Designing a nanobody against a mycobacterial ester cyclase

The target is an ester cyclase from Mycobacteriaceae, or possibly one domain of it. Its binding site combines helical surfaces with neighboring strands and loops.

Target sequence: MASTRAELEDLYRRYLNACNDHDIDRMSTFYSGAIRVNDSPMPPGAVAEQFAPIFAAFPDWRWEVRGLAIDGDLISLRFEVGGTHLGTFAGVPGTNRRVSIPEFTIYRVEDQLFADVWDLSDMTSLLAQISH

Starting nanobody: QVQLVESGGGLVRTGGSLRLSCAASGSILGHFIIKWYRQAPGLQREWIATIWRKYPPEYASSVEGRFTGSRENEETVYLYLNNLEPEDTAVYYCEVGIPMFQLRYWGQGTQVTVSS

The predicted pose of the binder on its target:
């Protein structure tokens, strides 16, 4: 059954709230058992666990929506994301530096679950901002 | 400044076994996903295993049943190679990363040579 635009907006709002609450268990409930991330299949829990090092190193990590488009079963997001570098990330101990990077994500929704996620975050910039 | 070192390769006869290890500084292995690849001379690098944090490992059909991956601790992962065949001769690499964010780190590799 195809979702309406309003249903997709509501689904995304609830998912984003879980993300900004850093609630990995709740985030995982939004993923299809057959989810693919950047075209690679993954268990839903493994998808959510990829956020753990970000949340540990940046306890205030937050997604700020800058653009949202819905077309059919696709939800497209343009974000500004960031936080304060307080814990070790990618081998770099906390620097107390504030970081901010762009992130673009496209979700394909099937049966009210994310079946595909295509994500691109500017991690090169993140690593540069915490290096000195 | 992540440093990643594979080790445990060597020369072994057909039917033999080896244990490869992948060690990383800074305790990064606890949250990162580990993949094993190999590259035989003149061939493309081949994925052979994915070691999830909390889920059973996945293996390429070419090695399933013979190779076993495991996490030892926050700094070390093993790949056990059993019933080795000459076709398993390759340089073996571990990749550590967060695939969603395209973060990847590779080591220099460790040579495995399987003789008749």
């Amino acid at each position: 059954m195809a979702s309406t635009r309003a249903e997709l907006e509501d689904l995304y709002r609830r998912y984003l709230n879980a993300c900004n609450d850093h609630d990995i268990d709740r985030m995982s409930t939004f993923y299809s058992g057959a989810i693919r991330v950047n075209d690679s299949p993954m268990p839903p829990g493994a998808v959510a666990e990829q956020f753990a090092p970000i949340f540990a190193a940046f306890p205030d990590w937050r997604w700020e929506v800058r653009g949202l488009a819905i077309d059919g079963d696709l939800i497209s997001l343009r974000f500004e994301v960031g936080g304060t570098h307080l814990g070790t990330f990618a081998g770099v101990p906390g620097t107390n530096r504030r970081v901010s990077i762009p992130e673009f994500t496209i979700y394909r929704v099937e049966d009210q679950l994310f079946a595909d996620v295509w994500d691109l975050s500017d991690m090169t910039s993140l690593l540069a901002q915490i290096s000195h | 400044q992540v440093q990643l070192v594979e080790s445990g390769g060597g020369l072994v006869r057909t039917g033999g076994s080896l244990r490869l290890s992948c060690a990383a500084s800074g305790s990064i292995l606890g949250h990162f996903i580990i993949k094993w690849y190999r590259q035989a001379p003149g061939l493309q690098r081949e994925w052979i295993a994915t070691i999830w944090r909390k889920y059973p490992p996945e293996y390429a059909s070419s090695v399933e049943g013979r190779f076993t991956g495991s996490r030892e601790n926050e700094e070390t992962v093993y790949l056990y190679l059993n019933n080795l065949e000459p076709e398993d001769t390759a340089v073996y690499y571990c990749e550590v990363g967060i695939p969603m964010f395209q973060l990847r780190y590779w080591g220099q590799g460790t040579q495995v040579t399987v003789s008749s």

Every structure and every effect on binding described here is predicted by computation, not measured. Residues are numbered sequentially along each chain, without antibody numbering. Each mutant of the nanobody is built on the best design so far and compared with it.

Problem: The binder's His31, in CDR1, rests on the target's Pro53. What does arginine in its place do?

Solution: The calculation favors it, and the mutation is kept. Arg31 still rests on Pro53, while the binder's Leu103 loses the target's Met123. These contacts do not explain the gain.

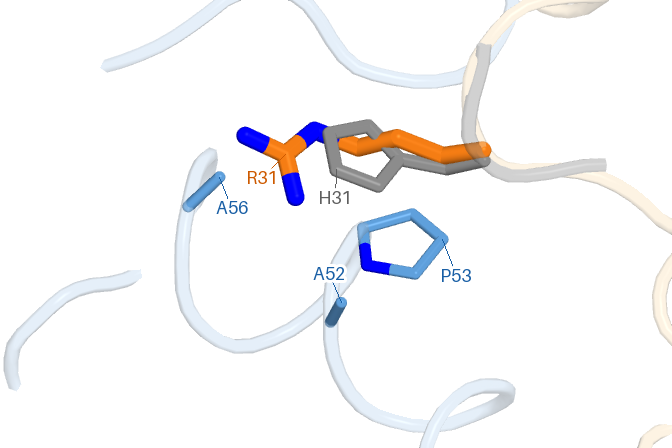
Arginine in place of His31 near the target's Ala52, Pro53 and Ala56, with the old side chain gray, the new one orange and target residues blue. Each close-up shows one of several predicted models, with close polar atoms joined by dashes; some don't hold up in repeat predictions, and the text doesn't count them.

Problem: Phe32 also lies against the target's Pro53, and Trp52 in CDR2 covers its Met42, Pro43 and Ala46. How do glycine in place of Phe32 and leucine in place of Trp52 fare?

Solution: The modelled interaction gets much weaker. Gly32 has no lasting contact, and Leu52 misses Met42. Losing aromatic surface probably hurts, though either mutation could be responsible.

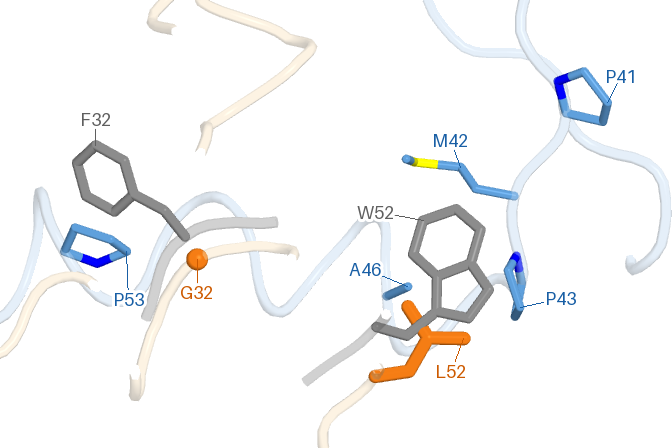
Glycine in place of Phe32 and leucine in place of Trp52, with the target's Met42, Pro43, Ala46 and Pro53.

Problem: Met100, in CDR3, sits against the target's Val37, Phe51 and Asp119, and its backbone hydrogen-bonds to Asn38 and Gln50. What happens with leucine there?

Solution: The prediction hardly moves, so methionine stays. Leu100 trades packing on Asp119 for Gln50 and retains the rest. A similar hydrophobic side chain apparently serves equally well.

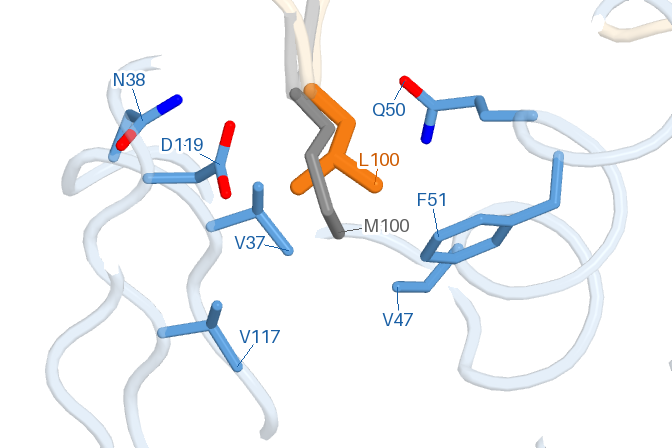
Leucine in place of Met100 among the target's Val37, Asn38, Gln50, Phe51 and Asp119.

Problem: Ile33, in CDR1, leans on the target's Gln50. What about aspartate in its place?

Solution: This mutant is strongly disfavored by the calculation. Asp33 only grazes the target's Met42 and Gln50. It likely gives up nonpolar packing and brings a charge with no partner.

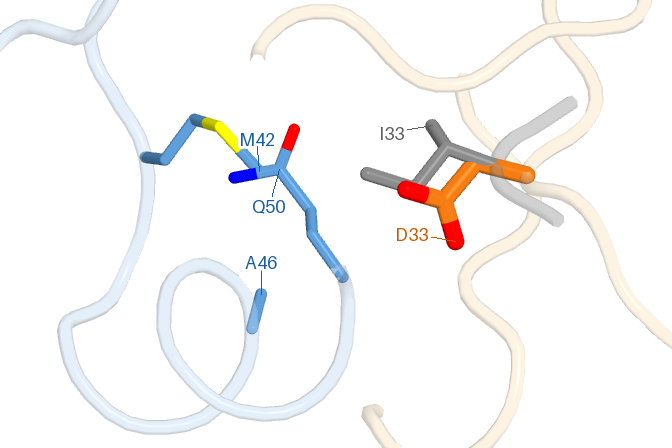
Aspartate in place of Ile33 beside the target's Met42, Ala46 and Gln50.

Problem: Tyr105, at the end of CDR3, just brushes the target's Ala90 and Leu127. What does asparagine in its place do?

Solution: The modelled interaction weakens sharply. Asn105 makes no persistent contact, and the binder's Ile28 loses the target's Ala90. Such light contacts hardly explain the drop; perhaps the ring supports the binder's loops.

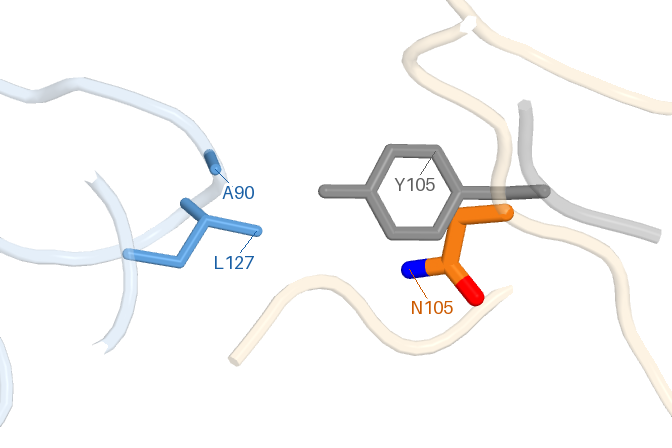
Asparagine in place of Tyr105, with the target's Ala90 and Leu127.

Problem: Arg31 touches the target's Pro53, and Ile98 in CDR3 touches Gln50 and Pro53. How do asparagine in place of Arg31 and aspartate in place of Ile98 fare?

Solution: The calculation heavily disfavors the pair. Asn31 holds on to Pro53, but Asp98 and the binder's Phe32 both lose it. A charge at this nonpolar patch is a plausible cause, though it is not tested alone.

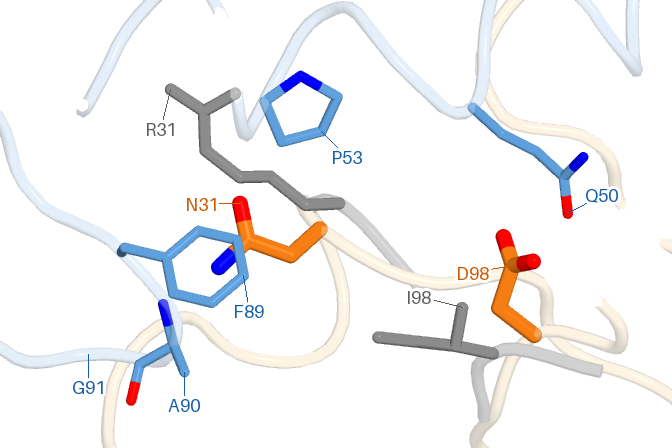
Asparagine in place of Arg31 and aspartate in place of Ile98 near the target's Gln50 and Pro53, with the old binder laid onto the new pose.

Problem: Ile98 lies on the target's Gln50 and Pro53, while Gln102 hydrogen-bonds to the backbone of its Asp119. What follows from methionine in place of Ile98 and lysine in place of Gln102?

Solution: The modelled interaction gets weaker. Met98 shifts to the target's Ile54 and Phe89, and Lys102 meets Asn38 without the hydrogen bond. Leaving Gln50 and Pro53 may be costly, but the two effects cannot be separated.

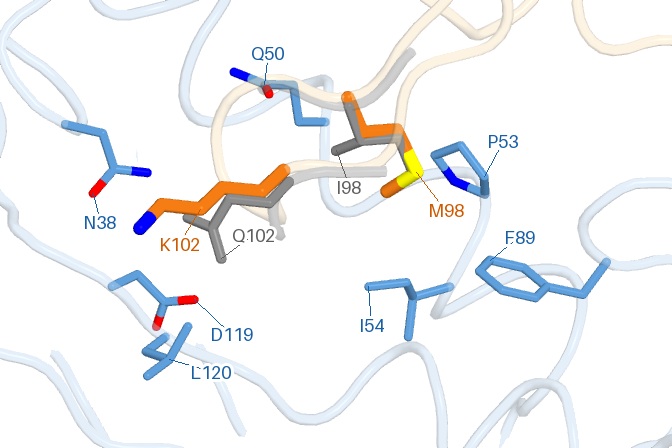
Methionine in place of Ile98 and lysine in place of Gln102, with the target's Asn38, Gln50, Pro53, Ile54, Phe89 and Asp119.

Problem: Phe32 contacts the target's Pro53, and Tyr55 in CDR2 contacts its Gly45 and Ala46. What about tryptophan in place of Phe32 with asparagine in place of Tyr55?

Solution: The modelled interaction gets stronger, and both mutations carry forward. Trp32 spans the target's Pro53, Phe89 and Ala90. Asn55 touches Pro43 and hydrogen-bonds to the backbone of Ala46. The broader ring, the amide's bond or both may help.

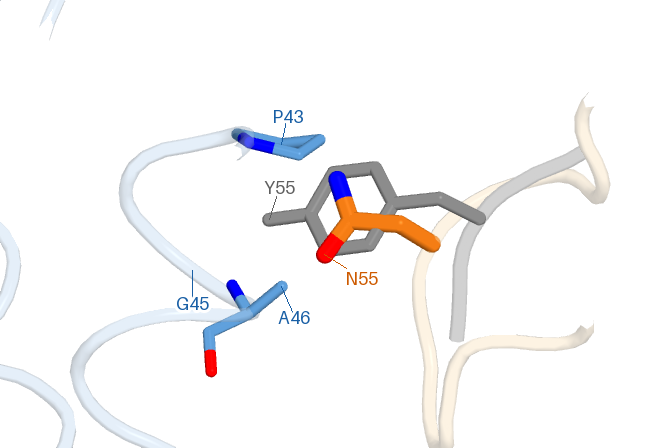
Asparagine in place of Tyr55 beside the target's Pro43, Gly45 and Ala46.

Problem: Gln102 now only skims the target's Asn38, Asp119 and Leu120. What does glycine in its place do?

Solution: The calculation has no clear preference, and glutamine remains. Gly102 makes no stable contact, suggesting that the side chain contributes little.

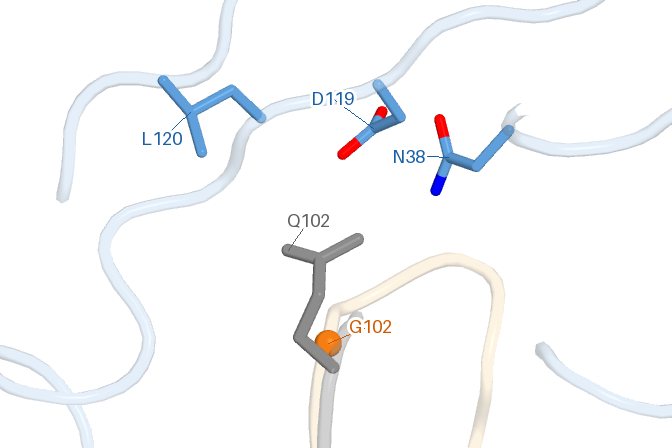
Glycine in place of Gln102 near the target's Asn38, Asp119 and Leu120.

Problem: Ile28, in CDR1, grazes the target's Ala90, and Trp52 covers its Met42, Pro43 and Ala46. How do valine in place of Ile28 and tyrosine in place of Trp52 fare?

Solution: The pair is favored by the calculation and joins the best design so far. Val28 still grazes Ala90, and Tyr52 keeps Pro43 and Ala46. The binder's Ile33 picks up Met42, and its Met100 gains Gln50 and Val117. The smaller residues may let the loops settle closer, though neither earns the credit alone.

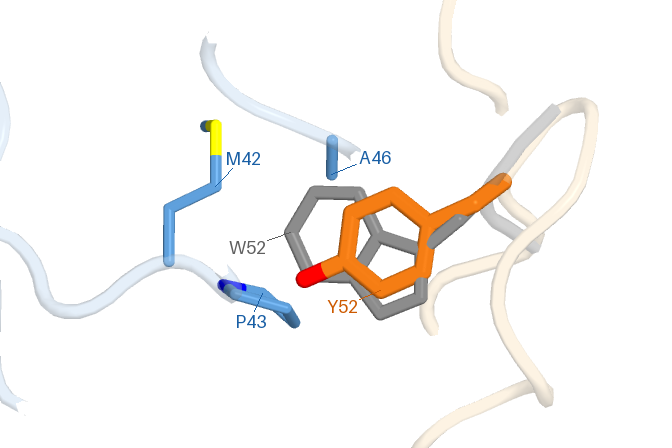
Tyrosine in place of Trp52, with the target's Met42, Pro43 and Ala46.

Problem: Arg53, in CDR2, forms a salt bridge with the target's Glu49. What happens with proline in its place?

Solution: The modelled interaction is essentially unchanged, and arginine stays. The binder's new proline packs against Glu49. The bridge may be dispensable because the binder's Lys54 also pairs with that glutamate.

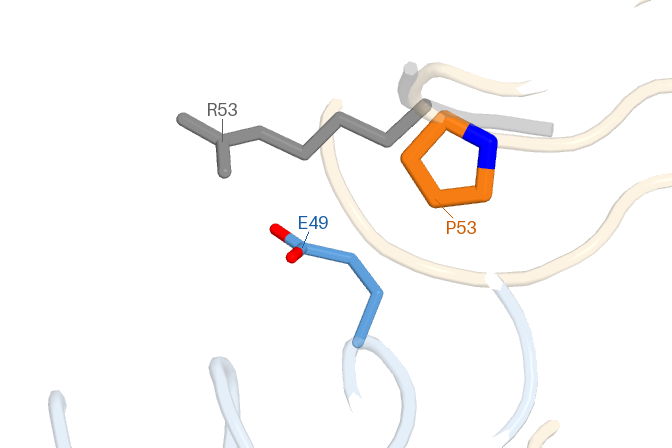
Proline in place of Arg53 next to the target's Glu49.

Problem: In the best design so far, Gln102 again hydrogen-bonds to the backbone of the target's Asp119. What about serine in its place?

Solution: The calculation rates the two about equally, so the mutation is not kept. Ser102 has no lasting contact, which suggests that this hydrogen bond is worth little.

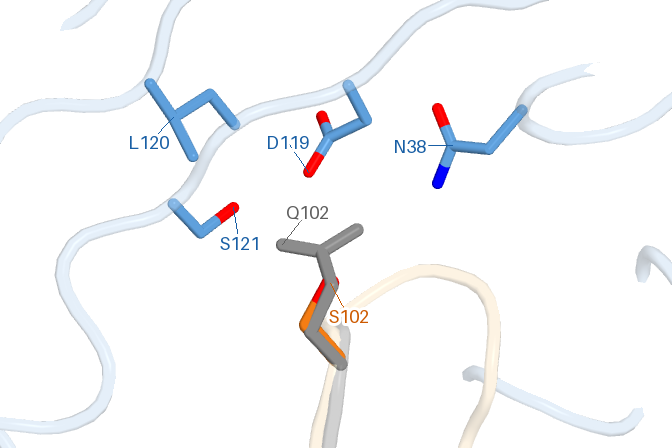
Serine in place of Gln102 near the target's Asn38, Asp119, Leu120 and Ser121.

Problem: Tyr52 lies on the target's Pro43 and Ala46, and Phe101 in CDR3 sits against its Phe51, Ile54 and Met123. How do glutamine in place of Tyr52 and isoleucine in place of Phe101 fare?

Solution: The modelled interaction becomes far weaker. Gln52 scarcely reaches Ala46, and Ile101 loses Phe51. Either ring, or both, probably supplies packing that its replacement cannot.

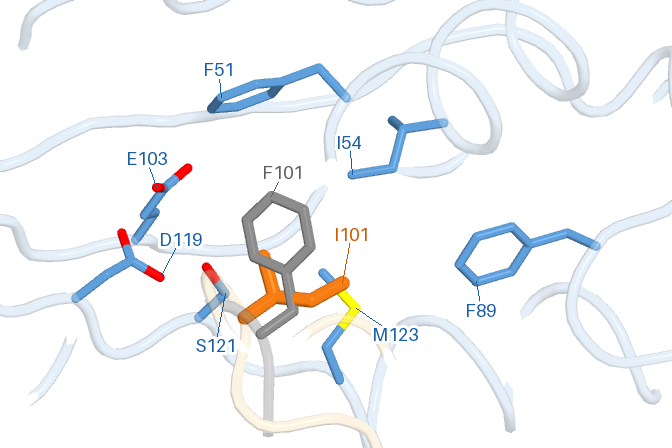
Isoleucine in place of Phe101 among the target's Phe51, Ile54 and Met123.

Problem: Starting from those same contacts, what do glutamate in place of Tyr52 and histidine in place of Phe101 do?

Solution: The calculation strongly disfavors this mutant. Glu52 touches only Ala46. His101 hydrogen-bonds to the target's Asp119 and Ser121 but loses Phe51. The new polar bonds apparently cannot make up for the packing lost at the two positions.

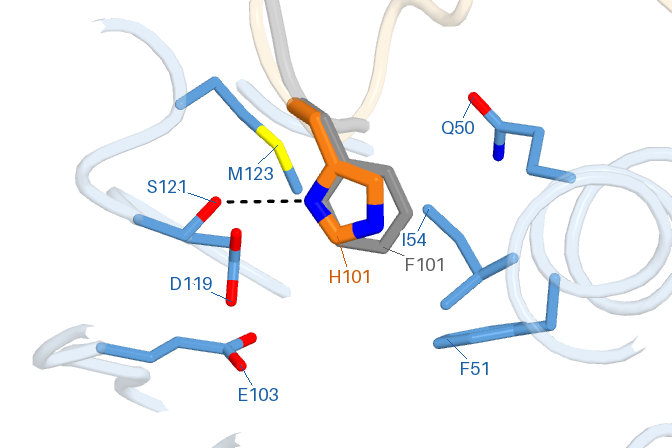
Histidine in place of Phe101, with the target's Phe51, Ile54, Asp119, Ser121 and Met123.

Problem: Ile98 touches the target's Gln50 and Pro53, and Met100 nestles among its Val37, Gln50, Phe51, Val117 and Asp119. What about leucine in place of Ile98 with tyrosine in place of Met100?

Solution: The modelled interaction holds about level, and neither mutation is adopted. Leu98 preserves its contacts. Tyr100 adds the target's Val47 but loses the backbone bond to Asn38. The pocket seems to accept a ring without clear benefit.

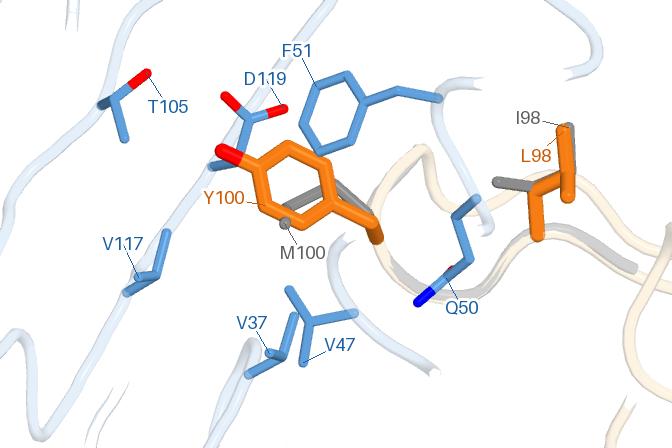
Leucine in place of Ile98 and tyrosine in place of Met100, with the target's Val37, Val47, Gln50, Phe51 and Val117.

Problem: Phe101 contacts the target's Phe51, Ile54 and Met123, while Tyr105 brushes its Ala90 and Leu127. How do glutamate in place of Phe101 and tryptophan in place of Tyr105 fare?

Solution: The pair is disfavored by the calculation. Trp105 rests more fully on Ala90 and Leu127. Glu101 hydrogen-bonds to the target's Ser121, but loses Phe51 and sits near the acidic Glu103 and Asp119. Repulsion and lost packing are likely causes, though neither mutation is tested alone.

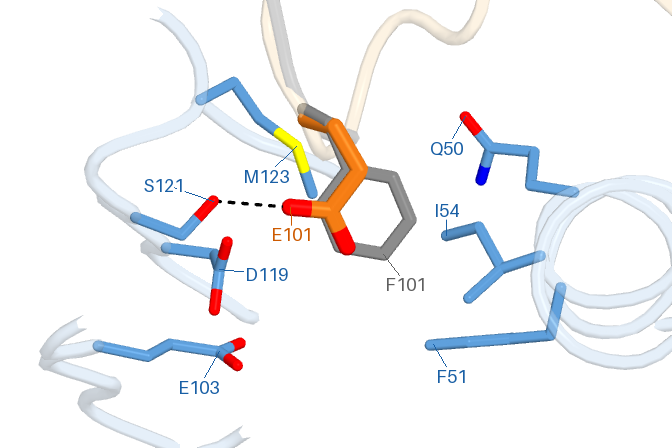
Glutamate in place of Phe101 near the target's Phe51, Glu103, Asp119 and Ser121.

The best design overall carries Val28, Arg31, Trp32, Tyr52 and Asn55. The calculation strongly favors it over the start and models its interface with confidence.

Final nanobody: QVQLVESGGGLVRTGGSLRLSCAASGSVLGRWIIKWYRQAPGLQREWIATIYRKNPPEYASSVEGRFTGSRENEETVYLYLNNLEPEDTAVYYCEVGIPMFQLRYWGQGTQVTVSS

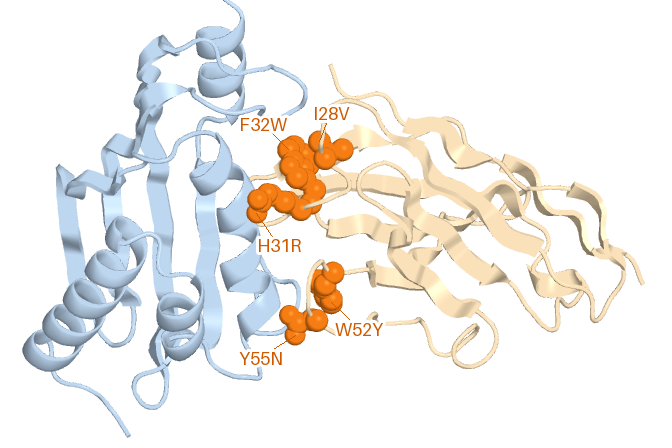
The final complex, with the target pale blue, the binder pale orange and side chains that differ from the start as orange spheres.

The predictions favor a largely hydrophobic interface. In CDR3, they favor isoleucine or leucine at 98 against the target's Gln50 and Pro53, a nonpolar or aromatic side chain at 100 beside its Val37 and Phe51, phenylalanine at 101 against its Phe51, Ile54 and Met123, and tyrosine over asparagine at 105. In CDR1, they favor arginine at 31 and isoleucine at 33. Favored pairs also put tryptophan at 32 across the target's Pro53, Phe89 and Ala90, tyrosine at 52 over its Pro43 and Ala46, and asparagine at 55 by the Ala46 backbone.

Binder position 53 tolerates proline, and 102 tolerates small residues. The predictions argue against acidic side chains at 33, 52, 98 and 101, and against giving up the rings at 32, 52, 101 and 105, although only the losses at 33 and 105 come from single mutations.